The target is a LysR family transcriptional regulator from Bacillales.

Target sequence: MELRHLESFKVVCEQLHFTKAAELLNIAQPTLSQQIKALEDGIGTPLFDRMGKRIAITEAGHILYEQCIQIFRNLDYAHDAINDLRTMQRGKLVLGVLPCDLDELLTPVMIEFYQEFPNIFSGSIEK

Starting nanobody, numbered sequentially along the chain rather than by an antibody scheme: EVQLVESGGGLVQAGGSLRLSCVASGISIEGALMAWYRQPPGNERDWVATIKDDYATYADSVKGRFTVSRDNAKNTLYLQMNSLEPEDTATYYCWDMRRDIWGQGTLVTVSS

The predicted pose of the binder on its target:
């Protein structure tokens, strides 16, 4: 299960339209379909029902979508915490307040994720 | 401020009907991806139904008994619950899925 595939899944859930989701993700529609299929194969059950022109989220898809929202929220919070550390804006922050090791927060995977998926945290934000 | 407020819950006998309302303020729910969830006492939240535009889908446990609709003029999402059973006892929540906004919930108790 790759984070890129989870991002694609989240956008398809929100659009319920593969072509529109592919446009928002700036990828070809066949590529999006392959990412969704790979995710479904890895989980072992369909995440969408494809009923003619309509797409619906399955019960398994709803379980995953609820968790996806939390996963990406946690990644956004981690990104903000790492940025604060690197800019030294947290001058009075005690490292013991963070429950995880700083090395894990600064892993190349986290940095690469933000660079590869900048739009995950730019979804609809209500003021 | 953006809010979702559920109402219409209460005590109902098995076989009865109840209609829940979810009034949105601060946002329009027209065309939005909206859902109903429920949390039975002592259990995790379970998916009930989802609607986008005019198309709704339902969990197997409520299919044929529950209907989701929305009234865009009143900015309100509805859950019509028919043929209620004691297993439907739960706190019911509406959720704006894309915005990740939950209502406070309304309690439905189905007595036998």

All structures and changes in binding described here are computed predictions, not measurements.

The first mutant combines Tyr55Asp in CDR2 with Arg99Val in CDR3, and in silico it falls far below the starting design, which remains the reference. The binder's Tyr55 rests against target Met51 and Arg54, while its Arg99 makes no lasting contact. The mutant cannot be placed reliably on the target. Aspartate might seem a natural partner for an arginine, but it offers little surface to a methionine or to the arginine's hydrocarbon stem. Lost packing is a plausible cause, though the two substitutions cannot be separated.

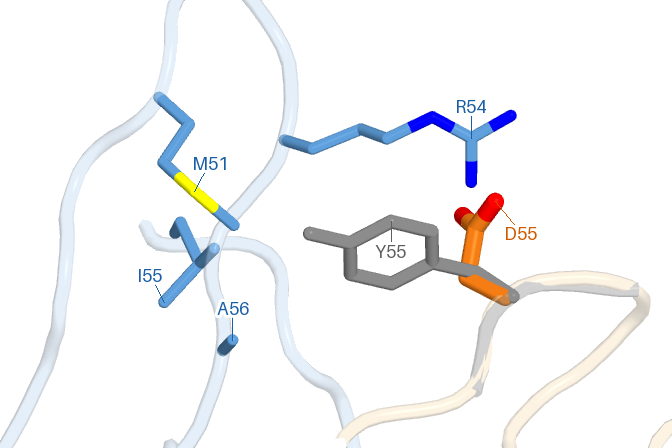
Tyr55Asp laid onto the reference pose near target Met51 and Arg54, with the old side chain gray, the new one orange and target residues blue. Throughout, dashed lines are the polar contacts of just the one model drawn; the text follows the consensus of the predictions, so the two can differ.

Ile27Phe in CDR1, together with Ala59Tyr in CDR2, underperforms the reference by a wide computed margin. In the reference, binder Ile27 has no consistent contact with the target, and binder Ala59 only grazes target Glu59. Both substitutions add an aromatic ring, and the model no longer settles on a binding position. The old contacts do not explain so large a loss.

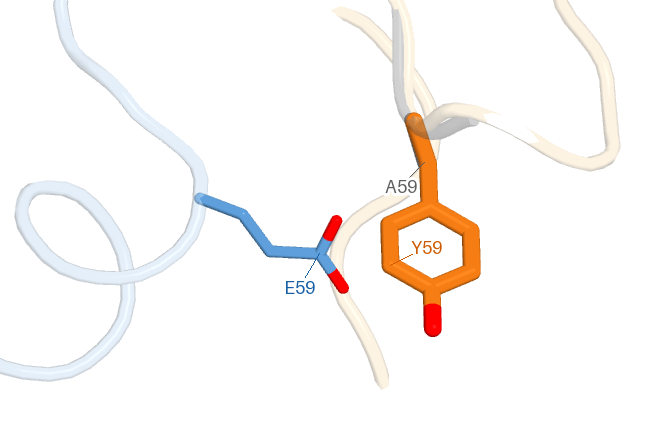
Ala59Tyr overlaid on the reference pose, beside target Glu59.

With Ala59Arg and the CDR3 substitution Asp100Gly, the nanobody underperforms in silico. The new Arg59 lies against target Glu59 and forms a salt bridge with it. Elsewhere, binder Leu33 comes to rest on target Glu14, and binder Arg98 hydrogen-bonds to that residue's backbone. Glycine, however, gives up both the packing of Asp100 on target Ile69 and its salt bridge with target Arg73. That loss may outweigh the gains, although a cost from Arg59 itself is not excluded.

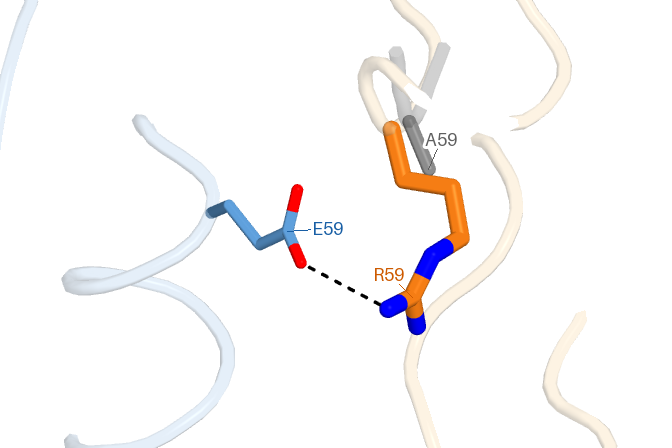
Ala59Arg shown with target Glu59.

The next mutant pairs Thr57Asn in CDR2 with Trp95Lys in CDR3 and heavily underperforms in silico. Binder Thr57 ordinarily sits on target Ala56, and binder Trp95 covers target Tyr65 and Glu66. Asparagine lacks threonine's methyl group and lysine lacks tryptophan's broad ring, so two packing surfaces change at once. No dependable complex emerges, and either substitution could be responsible.

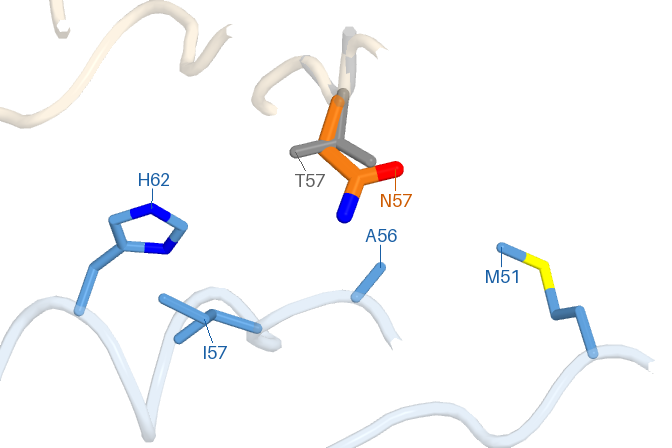
Thr57Asn superimposed on the reference pose, near target Met51, Ala56, Ile57 and His62.

A large computed drop follows Leu33Lys in CDR1 combined with Met97Thr in CDR3. Binder Leu33 brushes target Cys13, Glu14 and Leu16. Binder Met97 lies against target Tyr65 and also hydrogen-bonds to it through the backbone. The mutant underperforms with no convincing placement on the target. Lysine brings a charge to a partly nonpolar patch, and threonine is shorter and more polar than methionine, so both are reasonable suspects.

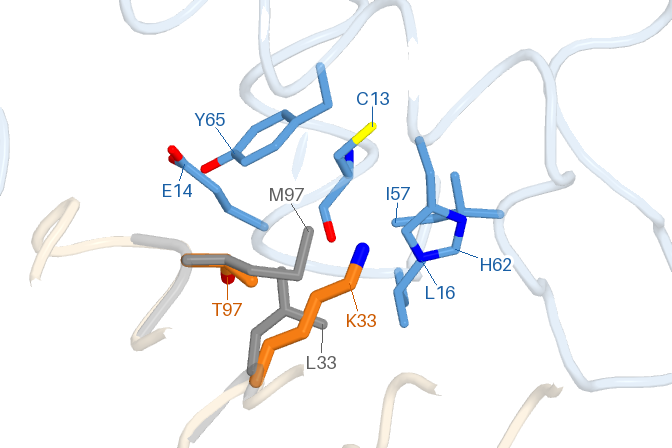
Leu33Lys and Met97Thr laid onto the reference pose, with target Cys13, Glu14, Leu16, His62 and Tyr65.

Ala59Tyr alone performs about as well as the reference in silico, and the reference is unchanged. The tyrosine rests against target Glu59, which the alanine scarcely reached, yet the added contact brings no predicted benefit. Since the ring is tolerated here, the earlier loss with Ile27Phe and Ala59Tyr probably comes from the phenylalanine or from the combination.

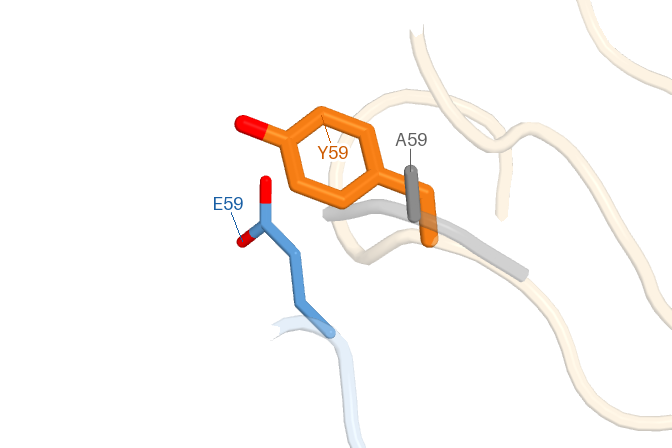
Ala59Tyr next to target Glu59.

Leu33Phe with Tyr55Glu gives a mutant that underperforms severely in silico. The light contact of binder Leu33 with target Cys13, Glu14 and Leu16 and the packing of binder Tyr55 on target Met51 and Arg54 give way to an uncertain pose. Phenylalanine may be too bulky for its site. Glutamate, like aspartate before it, may be a poor cover for the methionine, but neither acid has been tested alone.

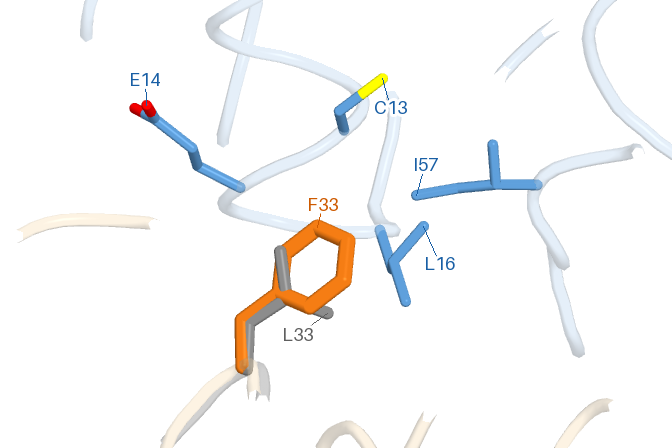
Leu33Phe overlaid on the reference pose, near target Cys13, Glu14, Leu16 and Ile57.

The single substitution Asp100Glu underperforms the reference in silico. Like the aspartate, the glutamate touches target Ile69 and forms a salt bridge with target Arg73. It adds a salt bridge with target Lys10 and a backbone hydrogen bond with Arg73, while binder Met97 picks up contact with target His62. The longer side chain also carries its negative charge close to target Glu14. That repulsion may be what cancels the gains, and a richer set of contacts evidently need not improve predicted binding.

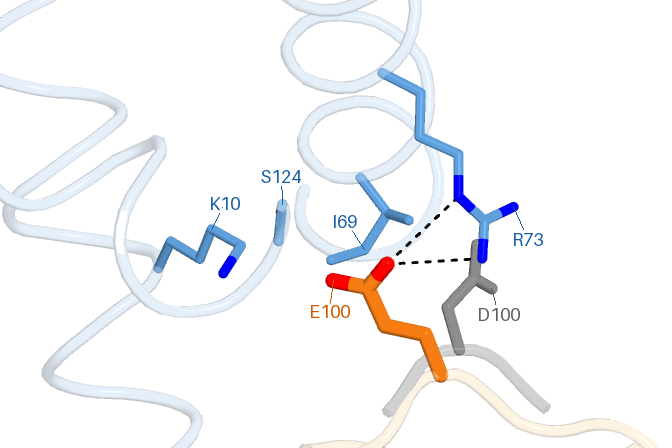
Asp100Glu with target Lys10, Ile69 and Arg73.

Met97Gln, also made alone, underperforms drastically in silico. Binder Met97 contributes side-chain packing and a backbone hydrogen bond at target Tyr65, whereas the mutant finds no reliable position. Glutamine has nearly the same reach and the same backbone, but exchanges a nonpolar thioether for an amide that needs hydrogen-bond partners. The site therefore seems to depend on methionine's hydrophobic character, which would also fit the result with threonine.

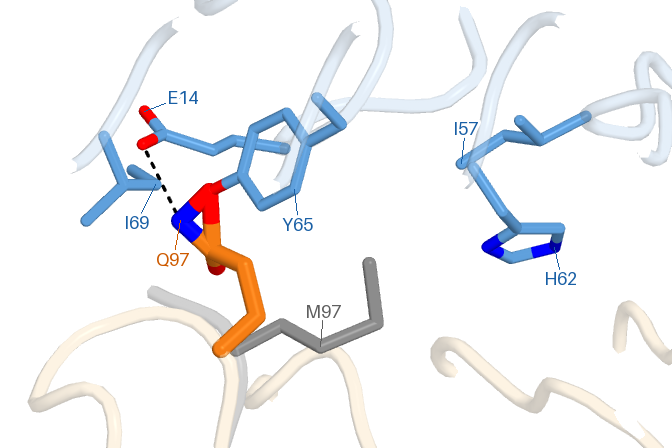
Met97Gln among target Glu14, Ile57, His62, Tyr65 and Ile69.

A mutant carrying Ala32Ser in CDR1 and Thr57Ser in CDR2 falls far short of the reference in silico. Binder Ala32 has no steady partner on the target, while binder Thr57 leans on target Ala56. Small as the changes are, the predicted complex becomes unreliable. Both mutants that remove the Thr57 methyl group have now underperformed, which hints that it matters, although each carries a second substitution.

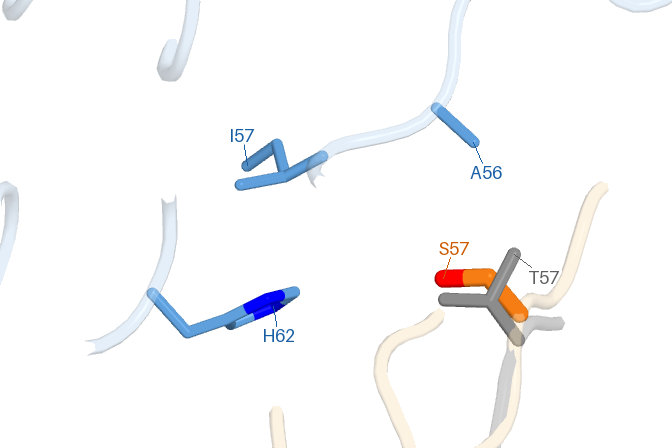
Thr57Ser near target Ala56, Ile57 and His62.

Ile27Lys leaves computed performance essentially level and is not carried forward. Neither isoleucine nor lysine holds a contact with the target from this CDR1 position. If phenylalanine did cause the earlier loss, it may have acted through the shape of the loop, since a flexible, charged residue is accepted here.

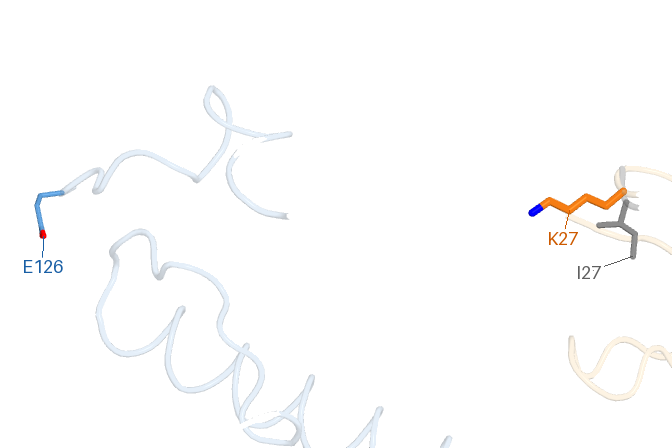
Ile27Lys shown with target Glu126.

Lys52Asp in CDR2 outperforms the reference in silico and takes its place. The lysine lay against target Gln15 and Leu16, and the shorter aspartate keeps only the Leu16 contact. The gains appear elsewhere: binder framework residue Arg45 forms a salt bridge with target Glu66, binder Trp95 reaches target Ile69, and binder Arg98 hydrogen-bonds to the backbone of target Glu14. Aspartate makes no salt bridge of its own, so removing a long, positive side chain may simply let the nanobody seat itself better.

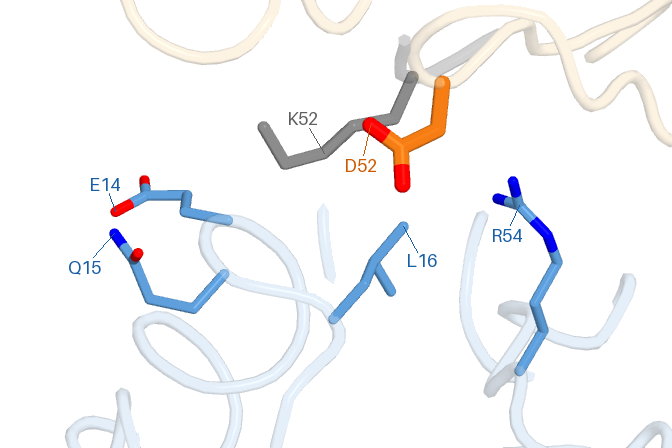
Lys52Asp with target Glu14, Gln15, Leu16 and Arg54.

On this Asp52 reference, the CDR2 substitution Thr50Ser underperforms sharply in silico. Binder Thr50 both hydrogen-bonds to target His62 and presses against it, and with serine the pose is no longer well defined. Serine keeps the hydroxyl and loses only a methyl group. That methyl probably supplies packing and helps hold the hydroxyl in the orientation the histidine needs.

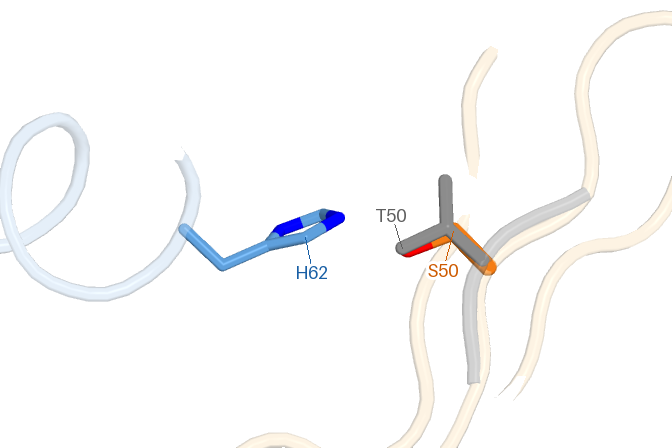
Thr50Ser laid onto the reference pose, beside target His62.

Trp95Lys and Asp100Gln together outperform in silico, and both join Asp52 in the new reference. Binder Trp95 had been resting on target Tyr65 and Ile69, whereas Lys95 forms a salt bridge with target Glu66. At binder position 100, the salt bridge with target Arg73 is exchanged for a hydrogen bond to Tyr65 and packing on Ile69. Binder Arg45 releases Glu66, binder framework residue Tyr37 now touches and hydrogen-bonds to it, and binder Leu33 settles on target Leu16.

The two substitutions look complementary, with lysine answering the target's acid and glutamine tending the residues that tryptophan leaves, though neither can be credited alone. Glutamine also offers glutamate's length without its charge. The earlier loss with Trp95Lys may thus reflect its partner Thr57Asn, or a background that still had Lys52 and Asp100.

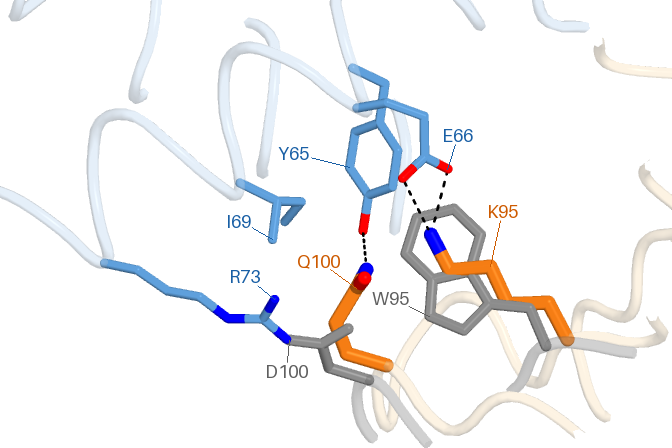
Trp95Lys and Asp100Gln with target Tyr65, Glu66, Ile69 and Arg73.

Two neighboring CDR2 substitutions, Asp54Ser and Tyr55Arg, yield a mutant that greatly underperforms in silico. In the reference, binder Asp54 forms a salt bridge with target Arg54, and binder Tyr55 lies over that arginine and target Met51. The mutant has no trustworthy pose. It removes the acid and places a positive charge beside the target's arginine, likely turning attraction into repulsion. Every mutant with a charge at binder position 55 has now fared poorly, always in company with another change.

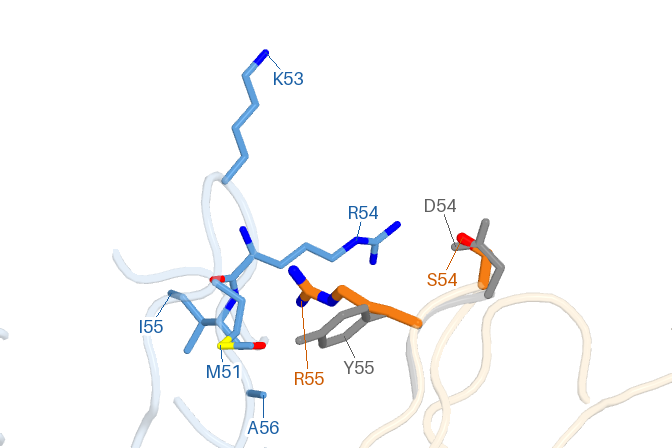
Asp54Ser and Tyr55Arg overlaid on the reference pose, near target Met51, Lys53 and Arg54.

Asp52Asn combined with Tyr55Leu outperforms in silico and becomes the reference, retaining Lys95 and Gln100. Binder Asn52 touches target Leu16 as the aspartate did, and binder Leu55 covers target Met51 and Arg54 as the tyrosine did. With the partners unchanged, the contacts do not explain the gain. A neutral amide may sit more comfortably beside a leucine, or the smaller nonpolar residue may fit the methionine better. Position 55, at least, does not require an aromatic ring.

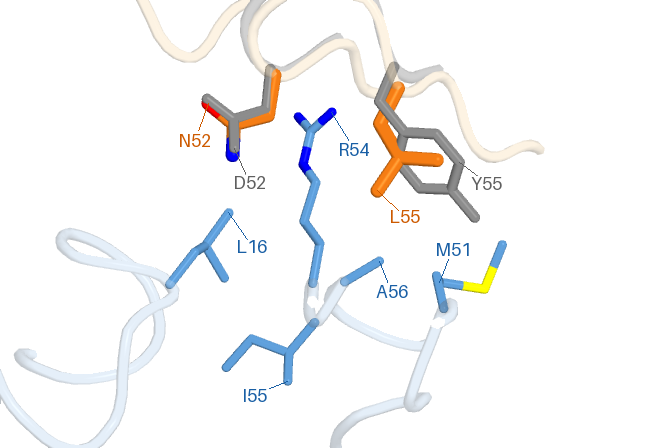
Asp52Asn and Tyr55Leu with target Leu16, Met51 and Arg54.

The CDR2 pair Asp53His and Ala59Leu underperforms the reference by a large margin in silico. Binder Asp53 just reaches target Arg54, and histidine loses even that contact. Binder Leu59 presses on target Glu59 and binder Thr50 adds packing on target His62, but the backbone hydrogen bond from binder Asp60 to target Glu59 disappears. That bond, or the loss of an acid near the arginine, could account for the drop. The tolerance of tyrosine in the starting design argues against bulk at position 59 as the whole explanation.

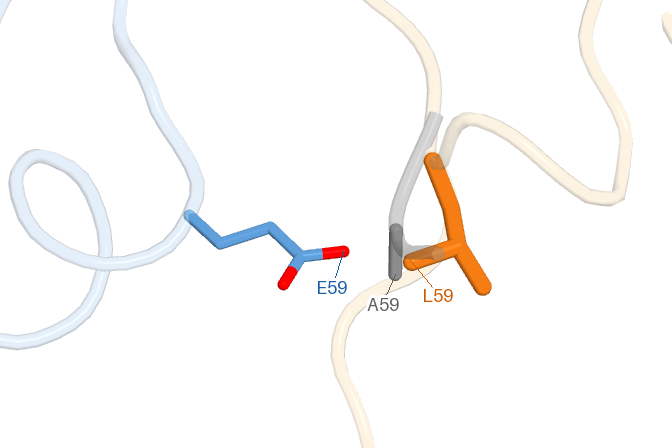
Ala59Leu beside target Glu59.

With Asn52Val and Met97Tyr, the mutant strongly underperforms in silico, so the reference stands. Valine preserves the contact with target Leu16. Tyrosine keeps methionine's packing on target His62 and Tyr65 and its backbone hydrogen bond to Tyr65, and adds a hydrogen bond to His62. Binder Leu33 also gains contact with target Glu14. Nothing in these contacts accounts for the loss, though a rigid ring at 97 or a branched, nonpolar residue at 52 may fit less well.

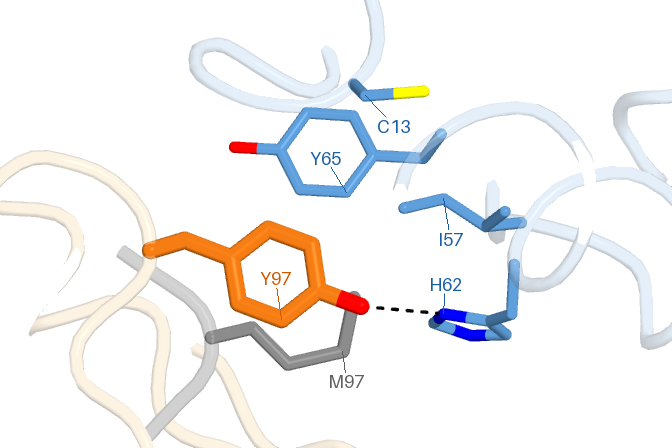
Met97Tyr among target Cys13, Ile57, His62 and Tyr65.

The best design overall carries Lys52Asn, Tyr55Leu, Trp95Lys and Asp100Gln. It far outperforms the starting nanobody in silico, and its interface is predicted with confidence.

Final sequence: EVQLVESGGGLVQAGGSLRLSCVASGISIEGALMAWYRQPPGNERDWVATINDDLATYADSVKGRFTVSRDNAKNTLYLQMNSLEPEDTATYYCKDMRRQIWGQGTLVTVSS

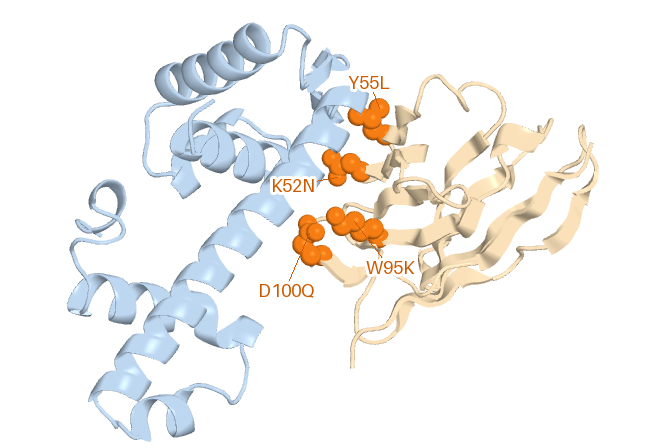
The final complex, with the target pale blue, the binder pale orange and the side chains that differ from the start as orange spheres.

The predictions favor a binder that grips the target helix bearing Glu59, His62, Tyr65, Glu66 and Ile69. Binder framework residue Trp47 lies on Glu59 and His62 and hydrogen-bonds to the histidine, while the backbone of binder Asp60 bonds to Glu59. The clearest preferences are for threonine at binder position 50 and methionine at 97, where even close substitutes are predicted to cost a great deal. Further along the helix, the favored pair is a positive Lys95, joining binder Tyr37 at Glu66, and a neutral, polar Gln100 for Tyr65 and Ile69.

On the flanks, the predictions favor a short polar residue at binder position 52 and leucine at 33 against target Leu16, with binder Arg98 at target Glu14. Target Met51 and Arg54 appear best served by an uncharged, hydrophobic residue at binder position 55 and an acid at 54. They disfavor serine at 50, glutamine at 97, glutamate at 100 and a return to lysine at 52. On the weaker evidence of paired substitutions, they also argue against charge at 55, lysine or phenylalanine at 33, and replacing Thr57. Larger side chains at binder position 59 add contact without any sign of a predicted gain.